# Tracing substitutions in an antibody against an Lrp/AsnC family regulator

A lysine on a target helix, within reach of the antibody's light-chain loops, marked this site on an Lrp/AsnC family transcriptional regulator from Candidatus Parvarchaeota. The binder was an antibody Fv, numbered here sequentially along each chain. All structures and binding changes were computed, not measured.

Target sequence: MAKIKTVDIEILRQLKDNLDITAVAKKLGLRGSTMYYHFKKLKEKGFIKGYRTSFKAEQIDGEYMFILLSLTSLNKKNSEELLTLLKGYSDIVLDVFSISGGWDYLISVAGQKEKITDFITNGLHALKNVKRTYSILVIRENEL

Starting design: VH: QVQLQQSRAELARPGASVKMSCKASGYTSTNFAIQWVKQRPGQALEWIGYIFVGSDYSKNNQKFKDKATLTADKSSSTAYMQLSSLTSDDSAVYYCARRPSLKVYWGQGTTLTVSS VL: DIVLTQSPAILSVTPGDSVSLSCRASQSVEIFLHWYQQRSHESPRLLITYAYIPASGIPSRFSGNGSGTDFTLNINSVETEDFGMYFCQQGLDIPYTFGGGTKLEIK

Predicted complex (target, then binder):
Amino acid sequence: MAKIKTVDIEILRQLKDNLDITAVAKKLGLRGSTMYYHFKKLKEKGFIKGYRTSFKAEQIDGEYMFILLSLTSLNKKNSEELLTLLKGYSDIVLDVFSISGGWDYLISVAGQKEKITDFITNGLHALKNVKRTYSILVIRENEL
Amino acid sequence: QVQLQQSRAELARPGASVKMSCKASGYTSTNFAIQWVKQRPGQALEWIGYIFVGSDYSKNNQKFKDKATLTADKSSSTAYMQLSSLTSDDSAVYYCARRPSLKVYWGQGTTLTVSS
Amino acid sequence: DIVLTQSPAILSVTPGDSVSLSCRASQSVEIFLHWYQQRSHESPRLLITYAYIPASGIPSRFSGNGSGTDFTLNINSVETEDFGMYFCQQGLDIPYTFGGGTKLEIK
Repeated sequence: MAKIKTVDIEILRQLKDNLDITAVAKKLGLRGSTMYYHFKKLKEKGFIKGYRTSFKAEQIDGEYMFILLSLTSLNKKNSEELLTLLKGYSDIVLDVFSISGGWDYLISVAGQKEKITDFITNGLHALKNVKRTYSILVIRENEL
Repeated sequence: QVQLQQSRAELARPGASVKMSCKASGYTSTNFAIQWVKQRPGQALEWIGYIFVGSDYSKNNQKFKDKATLTADKSSSTAYMQLSSLTSDDSAVYYCARRPSLKVYWGQGTTLTVSS
Repeated sequence: DIVLTQSPAILSVTPGDSVSLSCRASQSVEIFLHWYQQRSHESPRLLITYAYIPASGIPSRFSGNGSGTDFTLNINSVETEDFGMYFCQQGLDIPYTFGGGTKLEIK
């Protein structure tokens, strides 16, 4: 398992709020070539999987929701069926996390309410292996 | 300011068809859902269906599948509903509505009167 | 189709009274329950969305609670402009059905 160095942690922290690699390099006291080398290495090692835009939930034209999901049984077949379904709703599905504590997955979605509820009722609940869902509306994203 | 402007009241004979419109203004989005609702005098609201103006994707209440046809024109941000084979039961006020996040914008309603 | 049953059908009250309006769904709609006000000859107006969240610009005397199948709209200290019809609507599964309404009228 690859380990992240201290400078790499600082790079990841700064990139959380600022995608300008040149500005981040300047802020950290790194030459641009050094910053690019570290950024490329983090990407090659799989520590940077991609980017996400952050948005204000209260100002979008649509909904931002988290959906808790439990399966009737957790196995490779049931998980693969779920992931295949999620790919078919890639226009609204942002994230899927495996979780503990009485639920199996946490799915984040953003889009028009009609698309989200279609995903719940005609997507998730159309699968035989979906036991229950619970929807959580994001009212506001609070910044720290 | 977001607004939904519906077409004028219609008077029609039994067996005819009418097409009413709902024009959206004040939006920045190019793909959004317009919902259609029927209300007969003194009665509850009935959901007819929705259409996404940007993609023409739609879903209808099965009760209205042979009565109402939903279409849209992306370039004018206008949704349309055609009611066919009119009867006196179709006499009602028809509303369009747009539901962004924690808000709902309603059109003013289009009154349809079907009489012989 | 999900049936929404509103009760009572008619509420007669004096301005200043506090009231509760009920909406019961035939099956769980989770949080996808919305409350509307409709005055005579007007378009509906959203009051409460997702069971308990006030719509923009709605006075604080309006509140909602509930989840699943049983929902309540509360009006604390009714004002004269509050008289009219109140409808609930479920938004989870098509058709997005409405309740039959509660008429709030002056005693």

That lysine, target Lys113, hydrogen-bonded to the backbone of light-chain Gly91. The site also offered acidic Asp61, Glu63 and Glu114, and hydrophobic Met65, Ile120, Leu137 and Ile139. Each trial modified the running best, initially the starting design.

## Trial 1: Heavy-chain serine 29 to tyrosine; light-chain isoleucine 31 to tryptophan and tyrosine 96 to serine

These substitutions greatly weakened predicted affinity and were dropped. Heavy-chain Ser29 and light-chain Ile31 had only grazed the target, while light-chain Tyr96 had hydrogen-bonded to target Thr117. No reliable complex emerged, so crowding by the larger rings and loss of that bond remained only possible explanations.

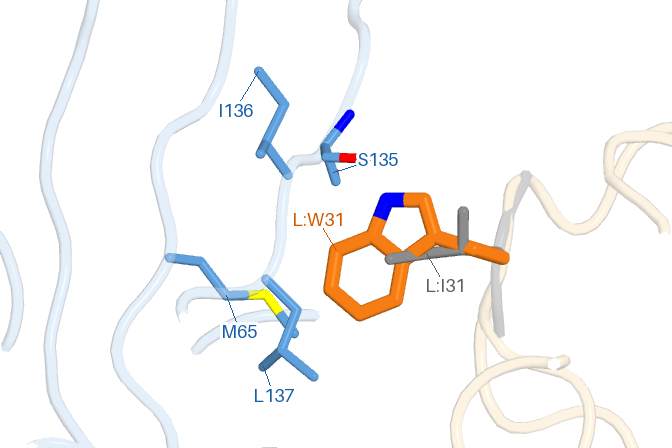
Light-chain isoleucine 31 (gray) to tryptophan (orange), overlaid on the earlier pose, with target Met65, Ser135 and Leu137 in blue. Throughout, dashed lines are the polar contacts of just the one model drawn; the text goes by what most predictions agree on, which may be fewer bonds.

## Trial 2: Light-chain tyrosine 50 to phenylalanine and leucine 92 to glycine

This pair rendered the binder a far weaker predicted partner, with no dependable placement. Light-chain Tyr50 had hydrogen-bonded to target Glu63, and light-chain Leu92 had rested against target Ile120 and Thr121. Phenylalanine lacks the hydroxyl and glycine has no side chain, so either loss could have mattered.

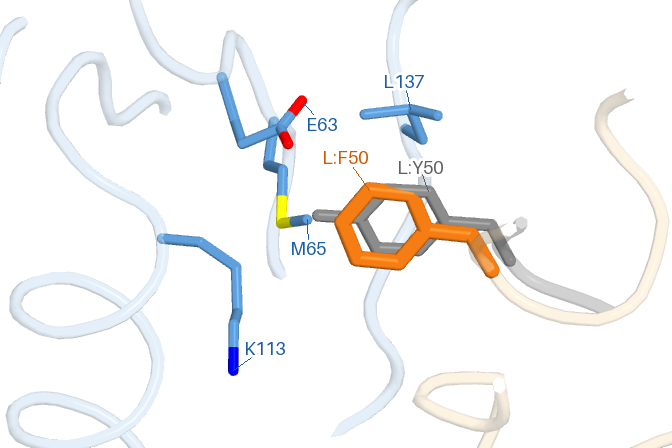
Light-chain tyrosine 50 to phenylalanine, overlaid on the earlier pose beside target Glu63, Met65 and Leu137.

## Trial 3: Heavy-chain alanine 33 to asparagine, serine 101 to proline and leucine 102 to arginine; light-chain glutamate 30 to asparagine

Computed binding fell far below the running best, and the pose was uncertain. Light-chain Glu30 had hydrogen-bonded to target Thr133 and Ser135, which the shorter asparagine might not reach. Heavy-chain Ala33 had touched target Glu114 and heavy-chain Ser101 had bonded to the target Gly62 backbone, so several contacts were at risk together.

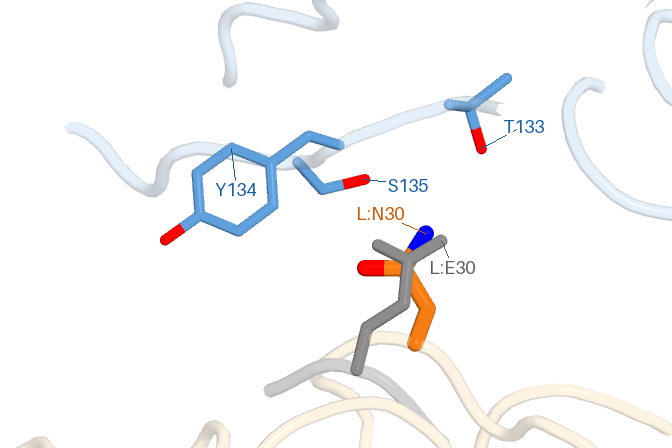
Light-chain glutamate 30 to asparagine, with target Thr133, Tyr134 and Ser135.

## Trial 4: Heavy-chain alanine 33 to glutamine; light-chain glutamate 30 to methionine and glycine 91 to histidine

Bearing these substitutions, the binder was predicted to bind far less strongly. Methionine removed the carboxylate facing target Thr133 and Ser135, while glutamine and histidine added bulk where small residues had met target Glu114 and Lys113. Without a trustworthy structure, the cause stayed open.

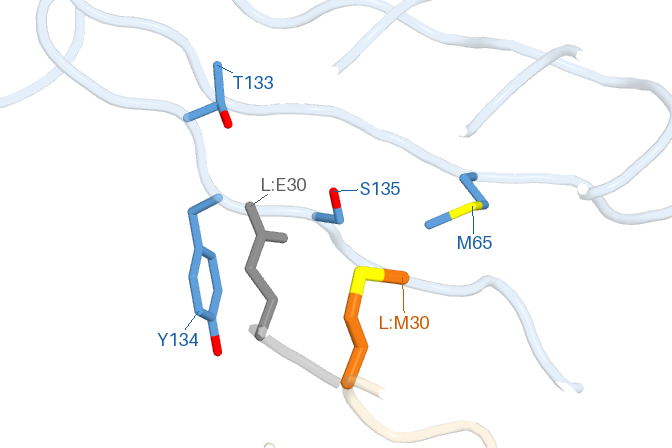
Light-chain glutamate 30 to methionine, with target Met65, Thr133, Tyr134 and Ser135.

## Trial 5: Heavy-chain aspartate 56 to glycine and tyrosine 57 to aspartate; light-chain alanine 55 to valine and glycine 91 to aspartate

This set improved predicted affinity, and all four substitutions entered the running best. Where glycine had offered only a backbone hydrogen bond, light-chain Asp91 formed a salt bridge with target Lys113. Heavy-chain Arg99 and Pro100 and light-chain His34 also engaged that lysine, although hydrogen bonds to target Gly62 and Thr117 disappeared.

The other three new residues made no steady target contact. Charge pairing was therefore the likeliest explanation, though it was not tested alone.

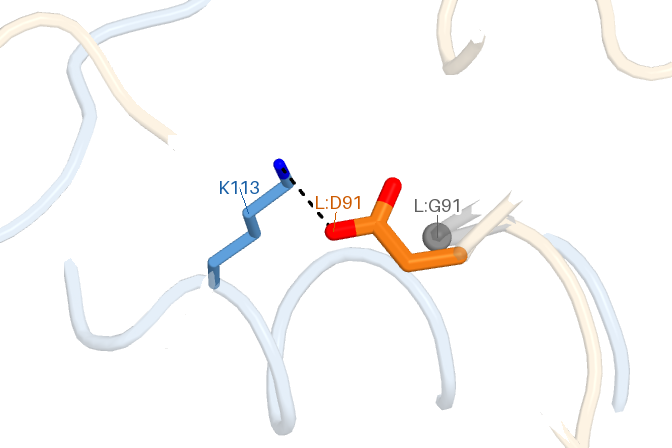
Light-chain glycine 91 to aspartate, with target Lys113.

## Trial 6: Heavy-chain tyrosine 50 to threonine and lysine 103 to tryptophan; light-chain isoleucine 53 to valine and tyrosine 96 to phenylalanine

These changes made the modelled binder much less potent at binding. Heavy-chain Thr50 scarcely reached target Glu114, against which the tyrosine had lain, and heavy-chain Ala33 and Gln35 lost their contacts with it too. Light-chain Val53 still met target Ile139, so disruption around the glutamate seemed the more plausible cause.

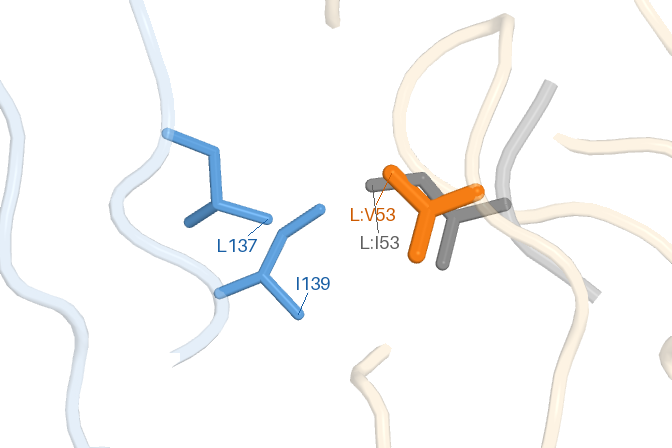
Light-chain isoleucine 53 to valine, with target Leu137 and Ile139.

## Trial 7: Heavy-chain phenylalanine 52 to lysine and serine 101 to tyrosine; light-chain glutamate 30 to alanine and phenylalanine 32 to aspartate

Predicted binding weakened sharply relative to the running best, leaving no credible pose. Light-chain Phe32 had nestled among target Met65, Lys113, Thr117, Ile120 and Ser135, a partly hydrophobic setting where burying aspartate would probably be costly. The hydrogen-bonding carboxylate of light-chain Glu30 and the ring of heavy-chain Phe52 went at the same time.

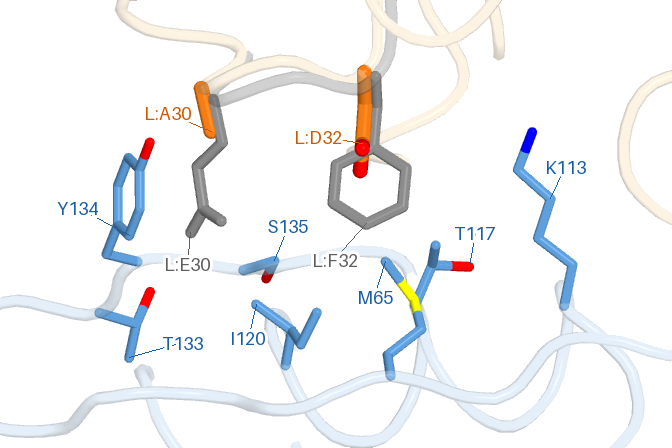
Light-chain phenylalanine 32 to aspartate and glutamate 30 to alanine, overlaid on the earlier pose near target Met65, Ile120, Thr133 and Ser135.

## Trial 8: Heavy-chain proline 100 to glycine and leucine 102 to isoleucine

With this pair, the binder was expected to bind more strongly, and both substitutions were kept. The positions themselves lost contacts: a backbone hydrogen bond to target Lys113, and packing against target Leu137 and Ile139, respectively.

Target Lys113 also exchanged hydrogen bonds with light-chain His34 and Tyr50 for bonds with light-chain Tyr96 and the Asp91 backbone. Glycine's flexibility may have allowed this rearrangement, but the contacts did not clearly explain the gain.

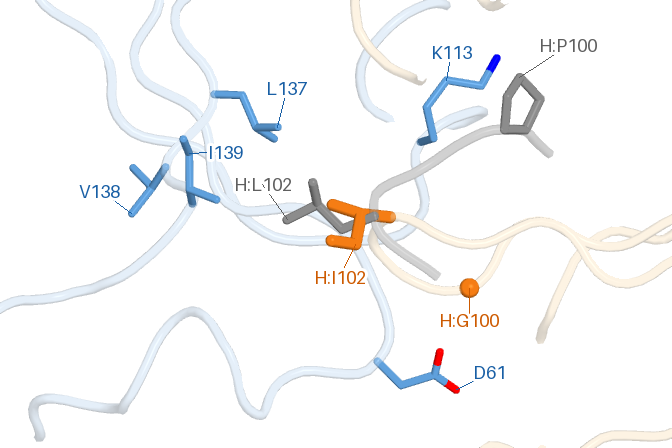
Heavy-chain leucine 102 to isoleucine and proline 100 to glycine, with target Asp61, Lys113, Leu137 and Ile139.

## Trial 9: Heavy-chain arginine 98 to glutamate; light-chain tyrosine 50 to valine

The two substitutions greatly reduced computed affinity, and the complex could not be placed reliably. Heavy-chain Arg98 had formed a salt bridge with target Asp61, so reversing its charge probably introduced repulsion. Valine also lacked the hydroxyl and broad ring that light-chain Tyr50 had presented to target Glu63, Met65 and Leu137.

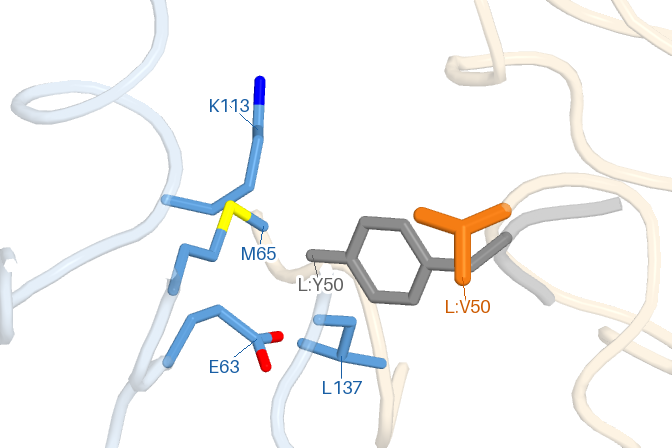
Light-chain tyrosine 50 to valine, overlaid on the earlier pose beside target Glu63, Met65 and Leu137.

## Trial 10: Heavy-chain tyrosine 27 to asparagine, arginine 99 to lysine and isoleucine 102 to phenylalanine; light-chain aspartate 91 to glycine

This combination rendered predicted binding far weaker. Two salt bridges vanished, one from light-chain Asp91 to target Lys113 and one from heavy-chain Arg99 to target Glu63, even though lysine preserved the positive charge. Heavy-chain Phe102 gained packing against target Leu137 and Ile139, apparently too little to compensate.

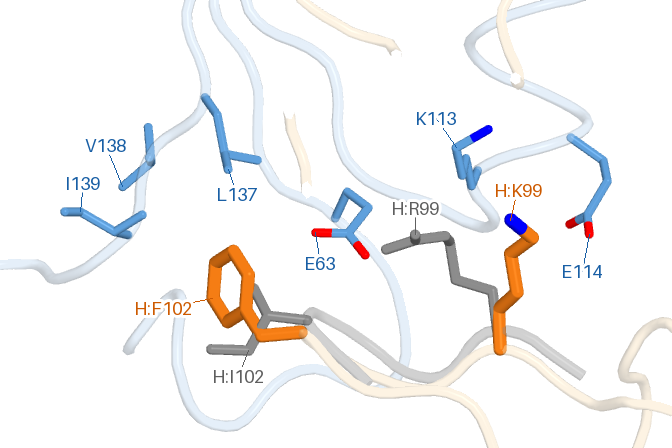
Heavy-chain arginine 99 to lysine and isoleucine 102 to phenylalanine, with target Glu63, Lys113, Leu137 and Ile139.

## Trial 11: Heavy-chain aspartate 57 to threonine, arginine 99 to serine and isoleucine 102 to leucine; light-chain leucine 33 to phenylalanine

Modelled binding was about unchanged, and the running best stood. Heavy-chain Ser99 gave up the salt bridge to target Glu63, while light-chain Asp91 kept its bridge to target Lys113. This suggested that the arginine was dispensable and that losing the aspartate had mattered more in trial 10.

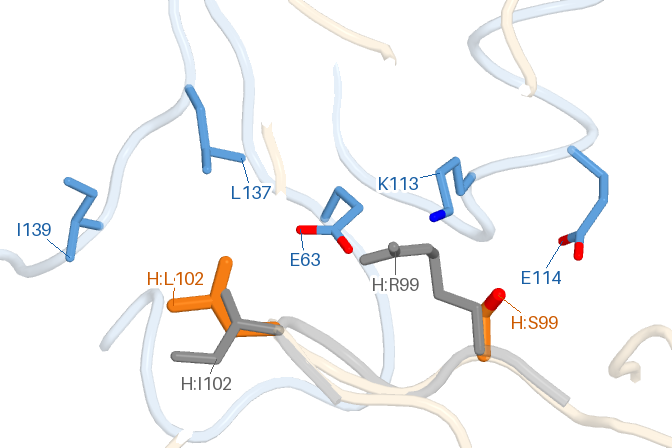
Heavy-chain arginine 99 to serine and isoleucine 102 to leucine, with target Glu63, Lys113, Leu137 and Ile139.

## Trial 12: Heavy-chain arginine 98 to serine; light-chain glutamate 30 to isoleucine

Carrying these substitutions, the binder was predicted to bind less strongly. Heavy-chain Ser98 lost the arginine's links to target Asp61 and Gln112. Light-chain Ile30 leaned on target Tyr134 and Ser135 but could not reproduce the glutamate's hydrogen bonds. Nonpolar contact seemed a poor exchange for these combined polar losses.

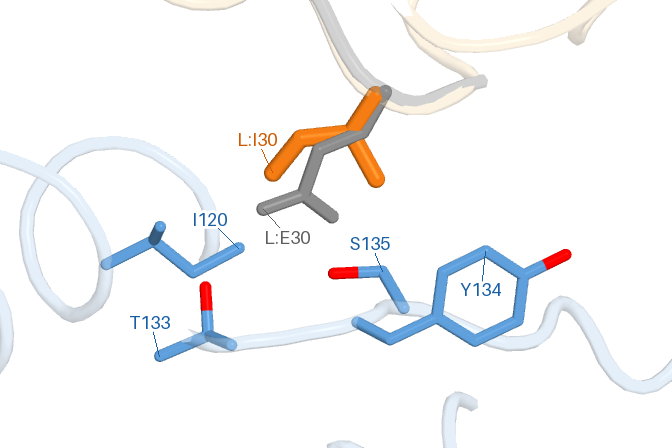
Light-chain glutamate 30 to isoleucine, with target Thr133, Tyr134 and Ser135.

## Trial 13: Heavy-chain tyrosine 50 to phenylalanine and isoleucine 102 to leucine

This pair left predicted affinity roughly as it was and was not adopted. Heavy-chain Phe50 lay against target Glu114 just as tyrosine had, and heavy-chain Leu102 only brushed the target. Set beside the threonine of trial 6, this suggested that the ring mattered more than its hydroxyl.

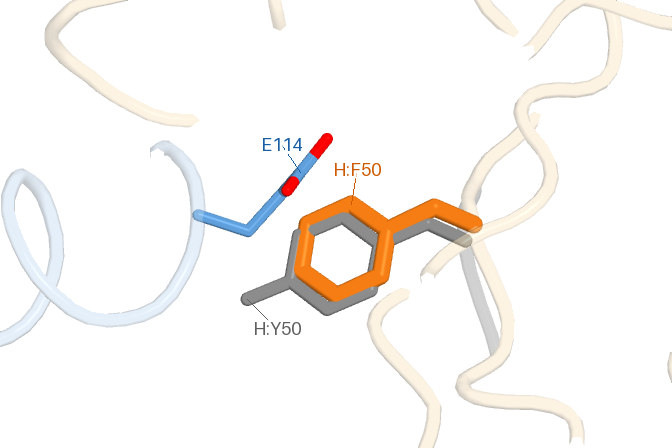
Heavy-chain tyrosine 50 to phenylalanine, with target Glu114.

## Trial 14: Heavy-chain arginine 99 to asparagine; light-chain aspartate 91 to serine

Computed binding was much weaker than for the running best. Light-chain Ser91 hardly touched target Lys113, which also lost contact with light-chain Phe32 and its hydrogen bond to light-chain Tyr96. Heavy-chain Asn99 traded the bridge to target Glu63 for a hydrogen bond to target Glu114. Since trial 11 had tolerated removing the arginine, the missing aspartate was again the stronger suspect.

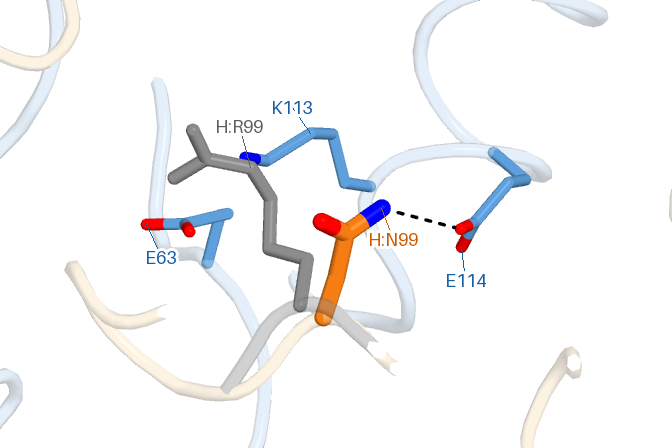
Heavy-chain arginine 99 to asparagine, with target Glu63, Lys113 and Glu114.

## Trial 15: Heavy-chain asparagine 31 to tyrosine and phenylalanine 32 to glycine; light-chain leucine 92 to isoleucine and tyrosine 96 to phenylalanine

With these changes, the binder was expected to bind less strongly. Lacking a hydroxyl, light-chain Phe96 lost the hydrogen bond to target Lys113. Light-chain Ile92 replaced packing against target Thr117 and Thr121 with a backbone bond to the latter. Both heavy-chain positions stayed marginal to the interface, although glycine might have loosened their loop.

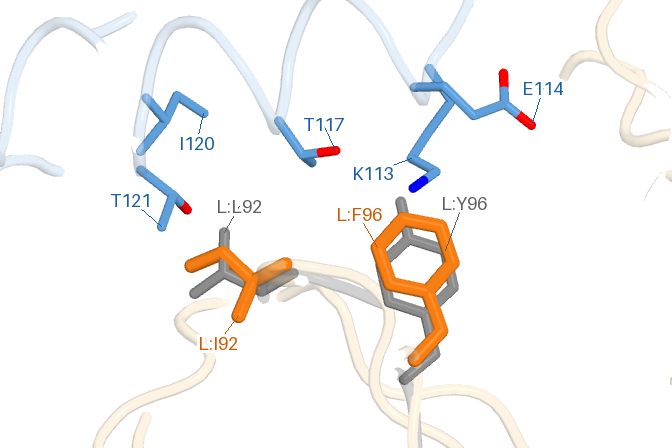
Light-chain leucine 92 to isoleucine and tyrosine 96 to phenylalanine, with target Lys113, Thr117 and Thr121.

## Trial 16: Heavy-chain serine 55 to aspartate and isoleucine 102 to leucine; light-chain aspartate 93 to threonine

These substitutions improved predicted affinity and were carried forward. Heavy-chain Asp55 just reached target Lys115, and the existing heavy-chain Asp57 formed a salt bridge with that lysine, suggesting that a more acidic loop suited it. Light-chain Thr93 touched target Thr121 less than aspartate had, while light-chain Leu92 regained contact with target Ile120. Heavy-chain Leu102 had appeared in two neutral trials, making it a less likely driver.

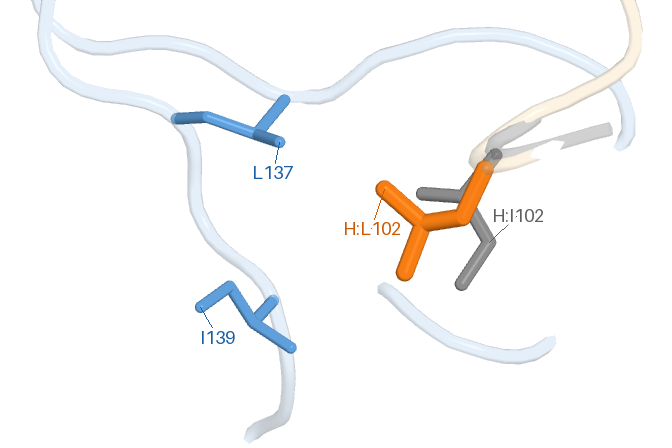
Heavy-chain isoleucine 102 to leucine, with target Leu137 and Ile139.

## The resulting design and the target's preferences

Trial 16 gave the overall best design, with a confidently modelled interface and far better predicted binding than the start. It carried heavy-chain Asp55, Gly56, Asp57 and Gly100, and light-chain Val55, Asp91 and Thr93.

Final design: VH: QVQLQQSRAELARPGASVKMSCKASGYTSTNFAIQWVKQRPGQALEWIGYIFVGDGDSKNNQKFKDKATLTADKSSSTAYMQLSSLTSDDSAVYYCARRGSLKVYWGQGTTLTVSS VL: DIVLTQSPAILSVTPGDSVSLSCRASQSVEIFLHWYQQRSHESPRLLITYAYIPVSGIPSRFSGNGSGTDFTLNINSVETEDFGMYFCQQDLTIPYTFGGGTKLEIK

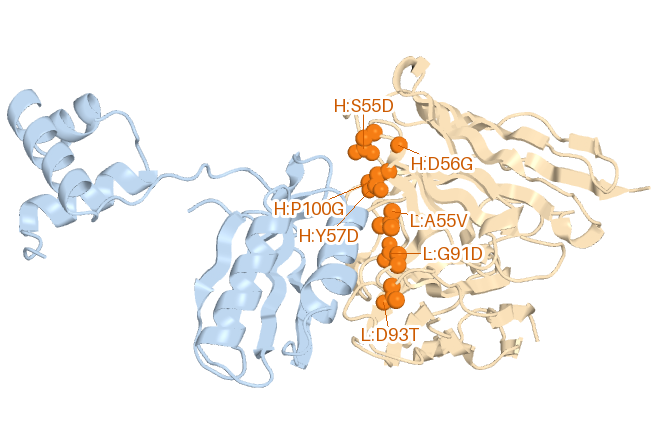
The final complex, with the target pale blue, the binder pale orange and side chains that differ from the start as orange spheres.

The predictions favored matching the target's charges locally: light-chain Asp91 against target Lys113, supported by the hydroxyl of light-chain Tyr96; heavy-chain Asp55 and Asp57 near target Lys115; and heavy-chain Arg98 against target Asp61. They also favored light-chain Glu30 for hydrogen bonding to the target strand, light-chain Phe32, Tyr50 and Leu92 over the hydrophobic surface, and an aromatic ring at heavy-chain position 50. Heavy-chain positions 99 and 102 appeared more forgiving.

Because substitutions always came in groups, these preferences remained inferences. On that evidence, the predictions favored avoiding removal of the light-chain Asp91 or heavy-chain Arg98 charge, loss of the light-chain Glu30 carboxylate, and replacement of the contacting aromatic rings with small or charged side chains.